Redesigning a minibinder against an acyl carrier protein

The binder covers one face of an acyl carrier protein from Actinomycetes: a helix bearing exposed leucines among charged side chains, and the loops on either side. A 94-residue minibinder, it meets this surface mainly with its first and third helices.

Target sequence: MPEVDEIESVVREAVGKALRTTVDDWPVDRPLSEVPDGLFDSLAKLETVGLIERALATGPLAMDDAAAEFGTIASITSWVAGRT

Starting binder: SRERREVDRLVNEAQNIFIVLFRAPAVQAQKNPDDPELKEYYKDQANRAFDAHMKELERIEREAKDPKLKEEVRKLRDRNRERLPEVMRELFDN

A model of the two together, with the target as the first chain:
Amino acid sequence: MPEVDEIESVVREAVGKALRTTVDDWPVDRPLSEVPDGLFDSLAKLETVGLIERALATGPLAMDDAAAEFGTIASITSWVAGRT
Amino acid sequence: SRERREVDRLVNEAQNIFIVLFRAPAVQAQKNPDDPELKEYYKDQANRAFDAHMKELERIEREAKDPKLKEEVRKLRDRNRERLPEVMRELFDN
């Protein structure tokens, strides 16, 4: 089972790729809605989930409640951890 | 402003609906990775969801009165059109 900090690293890489930048310095509790120009939008969230699924080889993660959980790196990490 | 809050609400609702409608065929394609006819069927369903999303954002843009809000919605639509091919490849072809 992956450790939480390994999951966080995967989440940061996925979010960064979806945003076409690095988020290594983005605080884990800072809302991703604060990314300029609304760049963390619906396609970015879909891409993020897909990248996480591939990196962790999880198969499809349930996303029916994910819109609320995709507010921060910390909440995405917790969401993934609860499903892996 | 009141109009900004309303446009943000409409865009957020549209995006949440789109996520559900786009994700469903992507999941189904992932469950059947070795079936190219099913993959193409589900890619078509995902593209239809995207087209509906673009139409809803176009309606929100058209009905907004503030030129800044109209431009923000237009930029969102344009960015999504530019990014869709890569997202499709990542979700359906990898």

Nothing here comes from an assay: structures and binding effects alike are computed. Each trial makes substitutions in the binder and compares the variant with the parent, the best design up to that point.

Trial 1 combines Gln30Leu in the first helix with Asn80Asp in the third. Gln30 grazes the target's Glu53 and Pro60, and Asn80 rests on its Leu43. In silico, affinity falls far below the parent's. Leu30 finds no lasting contact. Asp80 keeps the packing and hydrogen-bonds to the target's Ser42, but sits near its Asp41. Repulsion between the aspartates may contribute, though either substitution could be responsible.

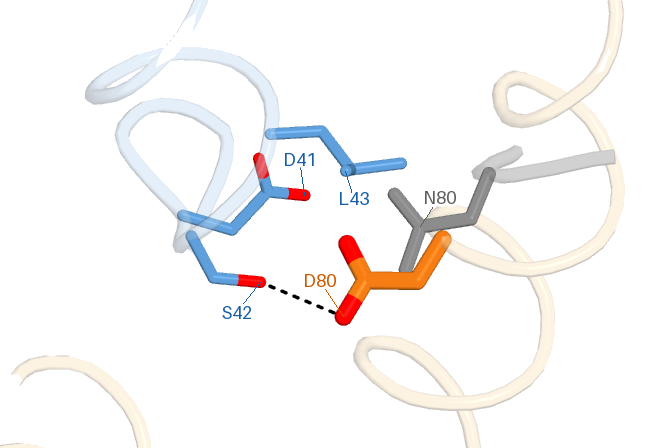
Asn80Asp beside the target's Asp41, Ser42 and Leu43, with the old side chain gray, the new one orange and target residues blue. Only one of the repeated predictions is pictured each time, with dashes for its possible hydrogen bonds; some don't hold up in repeat predictions, and the text doesn't count them.

Trial 2 makes Gln30Glu alone, replacing the amide that brushes the target's Glu53 and Pro60. The predicted effect on binding is negative. Glu30 has no stable partner, and an acid is plausibly unwelcome so close to the target's Glu53.

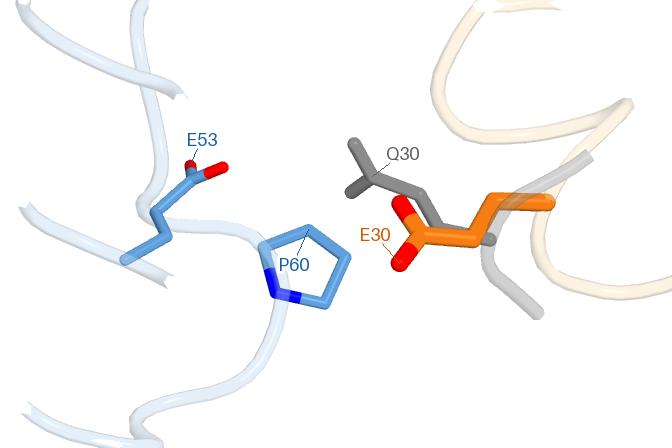
Gln30Glu with the target's Glu53 and Pro60.

Trial 3 pairs Val87Ile and Glu90Asp in the third helix. Val87 touches the target's Leu43, while Glu90 lies against its Glu47 despite their matching charges. All told, the variant is expected to bind more weakly. Ile87 still meets the same leucine, but Asp90 loses steady contact, perhaps because it is too short.

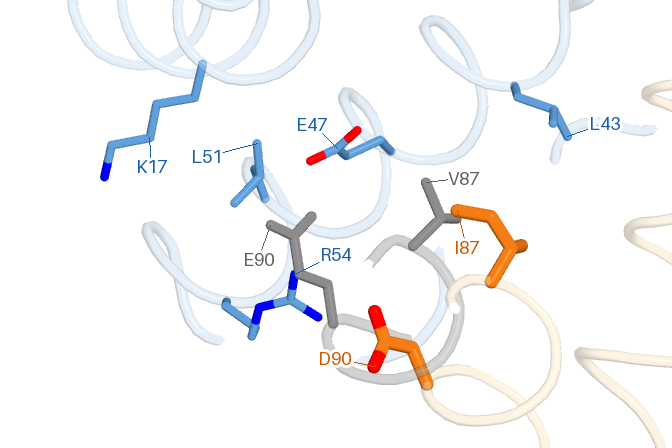
Val87Ile and Glu90Asp with the target's Leu43, Glu47, Leu51 and Arg54.

Trial 4 makes Glu90Leu, replacing that same acid beside the target's Glu47. With it applied, predicted binding is greatly enhanced. Leu90 lies across the target's Glu47, Gly50, Leu51 and Arg54, and the backbones of binder residues 90 and 93 hydrogen-bond to that arginine. The likely benefit is twofold: a repulsion disappears, and a nonpolar side chain covers more of the target helix. This variant becomes the parent.

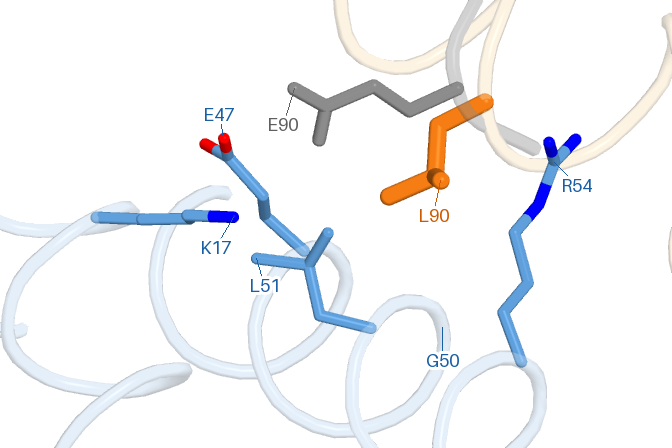
Glu90Leu with the target's Glu47, Gly50, Leu51 and Arg54.

Trial 5 makes Asp93Glu and Asn94Asp in the binder's tail. Asp93 bonds through its backbone to the target's Arg54, which Asn94 only skims. Swapped into the parent, the pair hardly alters computed binding. Both contacts persist, as one might expect when the hydrogen bond needs no particular side chain. The parent is retained.

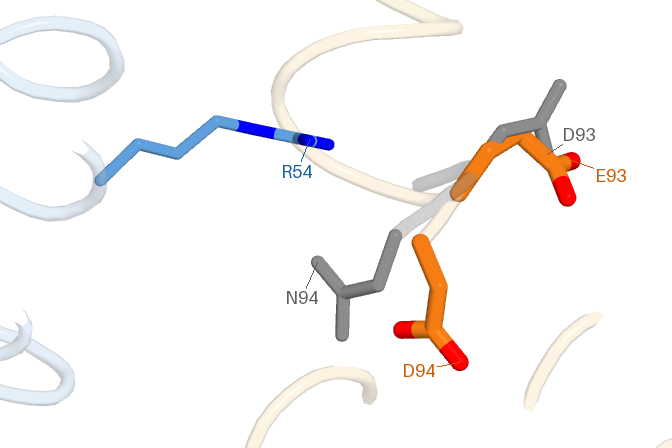
Asp93Glu and Asn94Asp with the target's Arg54.

Trial 6 combines Phe22Glu and Glu86Asp. Phe22, in the first helix, leans on the target's Leu46; Glu86, in the third, forms a salt bridge with its Arg20 and lies near its Glu47. Against the parent, the variant ranks far lower for predicted binding. Asp86 preserves the bridge, and Glu22 still touches the target's Leu46. Suspicion falls on trading an aromatic ring for a charge against a leucine, but that substitution is not isolated.

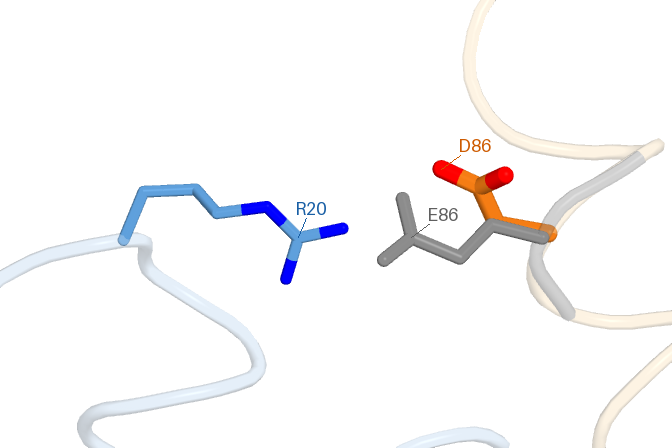
Glu86Asp with the target's Arg20.

Trial 7 makes Glu86Trp, replacing the acid between the target's Arg20 and Glu47. In silico, affinity is on par with the parent's. Trp86 gives up the salt bridge but packs against and hydrogen-bonds to the target's Glu47. The gains and losses may cancel, and the parent stays.

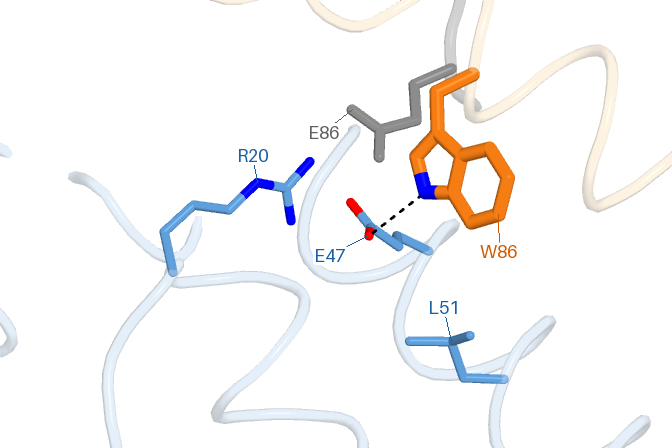
Glu86Trp with the target's Arg20, Glu47 and Leu51.

Trial 8 makes Phe18Tyr and Phe22Ala in the first helix. Phe18 covers the target's Ser42, Leu43 and Leu46, and Phe22 shares that last leucine. The modelled effect on binding is strongly negative. Tyr18 keeps its neighbors, but Ala22 no longer reaches the target, and the binder's Ile19 loses some packing. Both variants lacking Phe22 fare badly, suggesting that its ring matters, although the new hydroxyl could also be costly here.

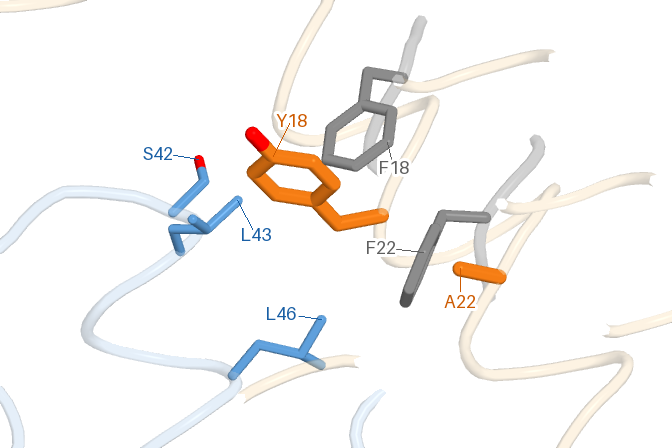
Phe18Tyr and Phe22Ala with the target's Ser42, Leu43 and Leu46, the old binder laid onto the new pose.

Trial 9 pairs Ile19Met with Leu90Glu. Ile19, in the first helix, contacts the target's Ser42, Lys45 and Leu46, while Leu90 spans its Glu47, Gly50, Leu51 and Arg54. All told, the variant is predicted to bind about as well as the parent. Met19 keeps the same partners. Glu90 again lies near the target's Glu47, but now touches its Leu51 and forms a salt bridge with its Lys17. Since this variant is simply the starting design plus Ile19Met, methionine seems to make up for the missing leucine, though its own contacts do not show how. Neither substitution is kept.

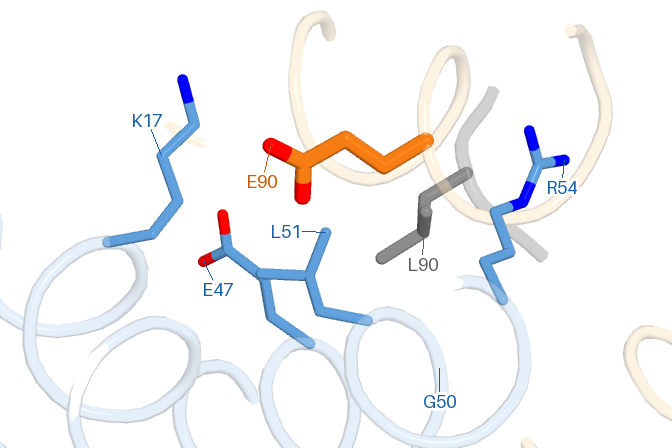
Leu90Glu with the target's Lys17, Glu47, Leu51 and Arg54.

Trial 10 combines Gln15His and Leu90Asp. Gln15, in the first helix, rests on the target's Asp41 and Ser42 and bonds to the serine's backbone; Leu90 covers the patch around its Leu51. With both applied, predicted binding is sharply reduced. His15 bonds to the serine, though no longer to its backbone, and leaves the target's Asp41. Asp90 puts a charge beside the target's Glu47, and binder residues 90 and 93 both lose their bonds to its Arg54. Both substitutions may contribute.

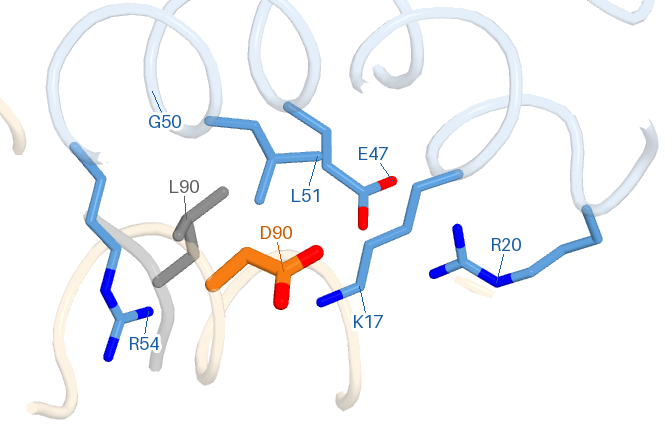
Leu90Asp with the target's Glu47, Gly50, Leu51 and Arg54.

Trial 11 makes Arg79Trp and Asn80Met in the third helix. Arg79 grips a target loop through a hydrogen bond to the Gly38 backbone, packing on Leu39 and a salt bridge with Asp41. Asn80 touches the target's Leu43. Swapped into the parent, the pair severely impairs computed binding. The variant cannot be placed reliably, so its contacts are unknown. Losing the arginine's charge pairing is a plausible cause, as is crowding by two bulky replacements.

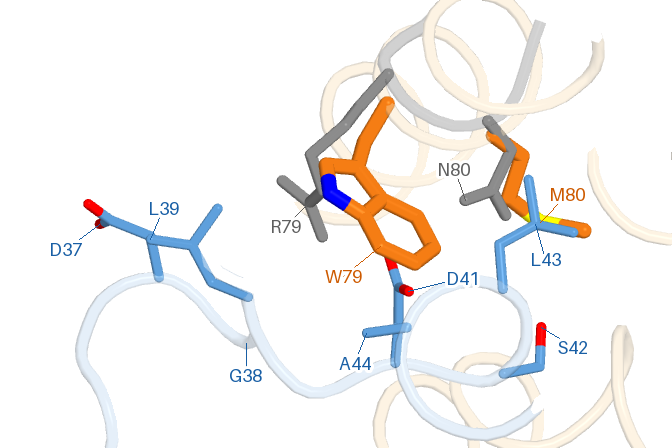
Arg79Trp and Asn80Met with the target's Gly38, Leu39, Asp41 and Leu43, the variant laid onto the earlier design's pose.

Trial 12 makes Val20Lys and Arg23Ser in the first helix. Val20 has no regular partner. Arg23 touches the target's Leu46 and Met63, forms a salt bridge with its Glu53 and bonds to its Leu61 backbone. Against the parent, the variant ranks higher for predicted binding. Lys20 reaches the target's Asp64, and Ser23 touches its Met63 and bonds to that residue's backbone. The binder's Val27 gains the target's Ala62, Gln30 bonds to the target's Glu53, and Leu91 meets the target's Leu46. A smaller residue at 23 may let the helix settle against the loop, though the credit belongs to the pair. This variant becomes the parent.

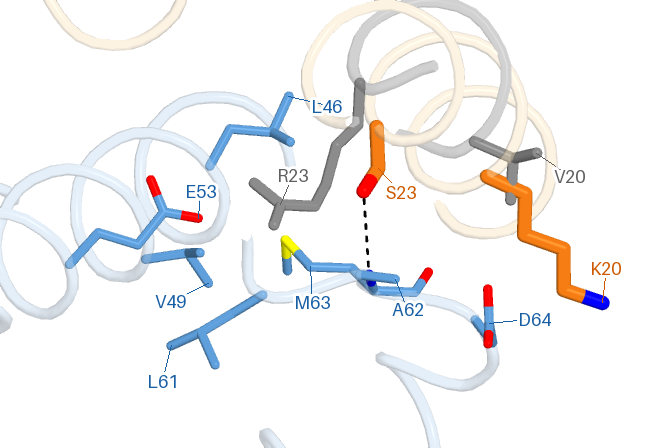
Arg23Ser and Val20Lys with the target's Leu46, Glu53, Leu61, Met63 and Asp64.

Trial 13 makes Gln15His alone, replacing the amide that lies on the target's Asp41 and bonds to its Ser42 backbone. In silico, affinity declines relative to the parent. His15 again bonds to the serine without holding its backbone, and the binder's Ser23 loses its bond to the target's Met63. The stiffer ring may shift the first helix, and may account for part of the loss in trial 10.

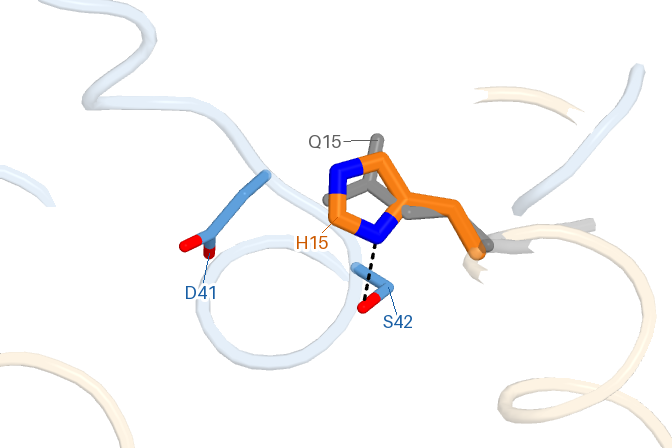
Gln15His with the target's Asp41 and Ser42.

Trial 14 pairs His53Phe, in the second helix, with Asn80Ser. His53 scarcely reaches the target's Ser42, and Asn80 sits on its Leu43. The predicted effect on binding is neutral. Phe53 remains peripheral and Ser80 keeps the leucine contact, so a small uncharged residue apparently suffices at 80. The parent stays.

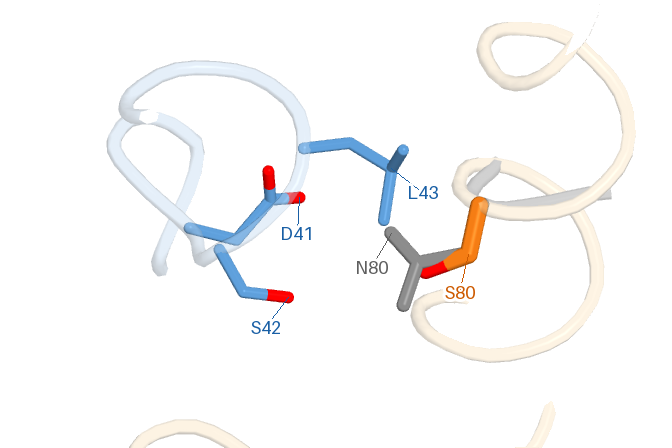
Asn80Ser with the target's Asp41, Ser42 and Leu43.

Trial 15 makes Lys20Met, replacing the lysine that rests on the target's Asp64. All told, the variant is expected to bind much like the parent and is not adopted. Met20 makes the same contact, suggesting that the positive charge contributed little in trial 12.

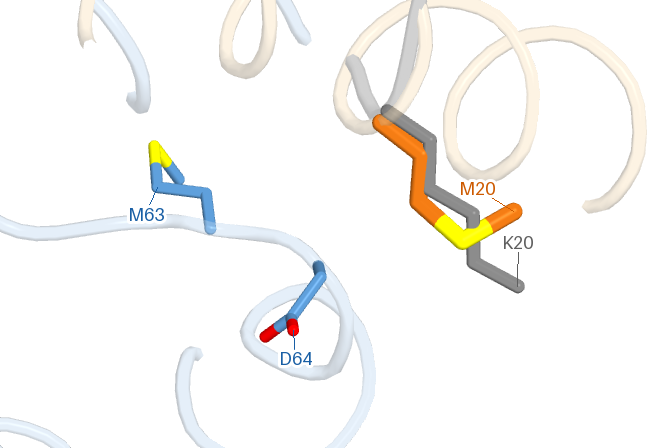
Lys20Met with the target's Met63 and Asp64.

Trial 16 combines Ile19Lys and Arg89Pro. In this parent, Ile19 nestles among the target's Ser42, Lys45, Met63 and Ala66, while Arg89, in the third helix, grazes its Arg54. With both applied, predicted binding is reduced. Lys19 touches only the target's Leu46, and Pro89 gains a backbone bond to its Arg54. A charge probably suits the isoleucine's niche poorly, but proline may also strain the helix.

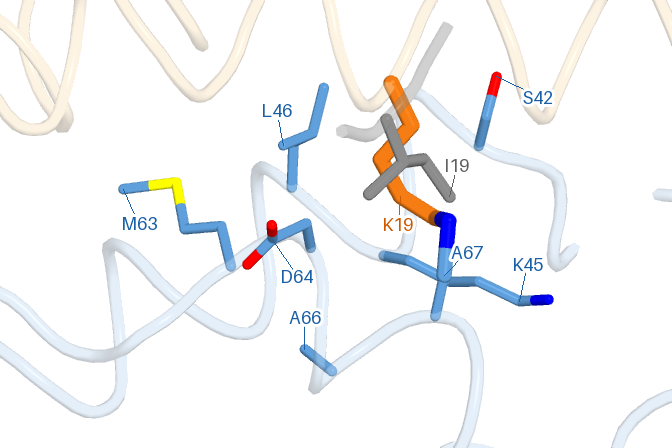
Ile19Lys with the target's Ser42, Lys45, Leu46, Met63 and Ala66.

Trial 17 makes Arg83Lys in the third helix. Arg83 bonds to the target's Ala18 backbone, close to the like charge of its Arg20. Swapped into the parent, the substitution leaves computed binding essentially unchanged. Lys83 keeps the bond, touches the target's Leu43 and forms a salt bridge with its Glu47. Exposed salt bridges often add little, which may apply here. The parent is retained.

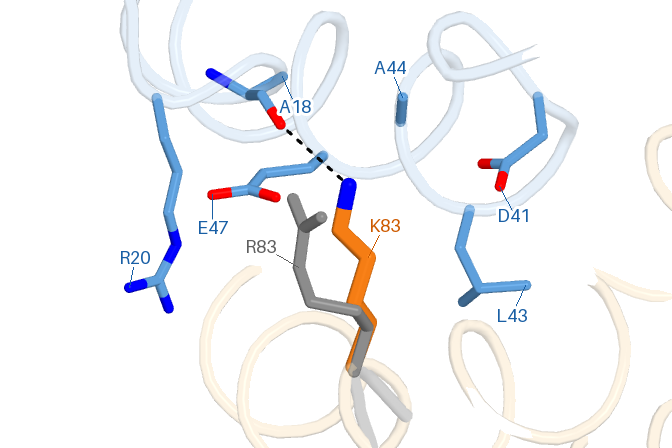
Arg83Lys with the target's Ala18, Arg20, Leu43 and Glu47.

Trial 18 pairs Phe18Leu and Leu90Ala. Phe18 covers the target's Ser42, Leu43 and Leu46, and Leu90 its Glu47, Leu51 and Arg54. Against the parent, the variant ranks lower for predicted binding. Leu18 retains only the target's Leu43, while Ala90 stays on the helix but loses the target's Arg54. Both replacements probably bury less surface, and their shares cannot be separated.

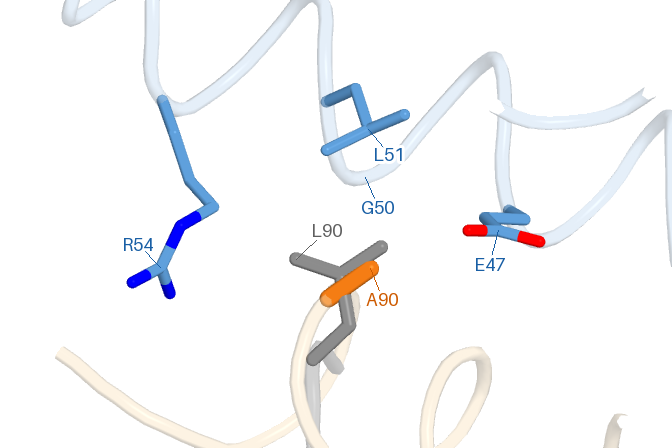
Leu90Ala with the target's Glu47, Gly50, Leu51 and Arg54.

The best design overall comes from trial 12 and carries Val20Lys, Arg23Ser and Glu90Leu. It is predicted to bind far better than the starting design, with a confidently modelled interface.

Final binder: SRERREVDRLVNEAQNIFIKLFSAPAVQAQKNPDDPELKEYYKDQANRAFDAHMKELERIEREAKDPKLKEEVRKLRDRNRERLPEVMRLLFDN

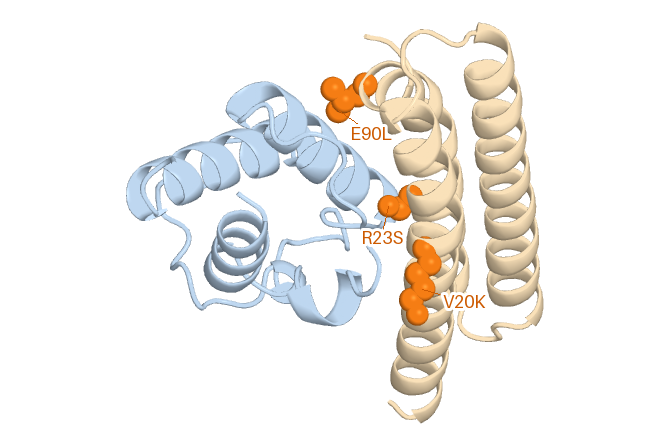
The final complex, with the target pale blue, the binder pale orange and side chains that differ from the start as orange spheres.

The predictions favor nonpolar cover for the target's central helix: phenylalanines at binder positions 18 and 22 over its Leu43 and Leu46, isoleucine or perhaps methionine at 19, and leucine at 90 against its Leu51. Around this core they favor polar anchors: Gln15 on the target's Ser42 backbone, Arg79 at its Asp41, and Ser23, introduced together with Lys20, on its Met63 backbone. Binder positions 20, 53, 83, 86, 93 and 94 tolerate some variation, and 80 accepts asparagine or serine. They disfavor histidine at 15 and glutamate at 30. Less certainly, since the evidence comes mostly from paired substitutions, they argue against acids facing the target's Asp41 or Glu47, charges at binder positions 19 and 22, smaller core side chains, and bulky nonpolar replacements at 79 and 80.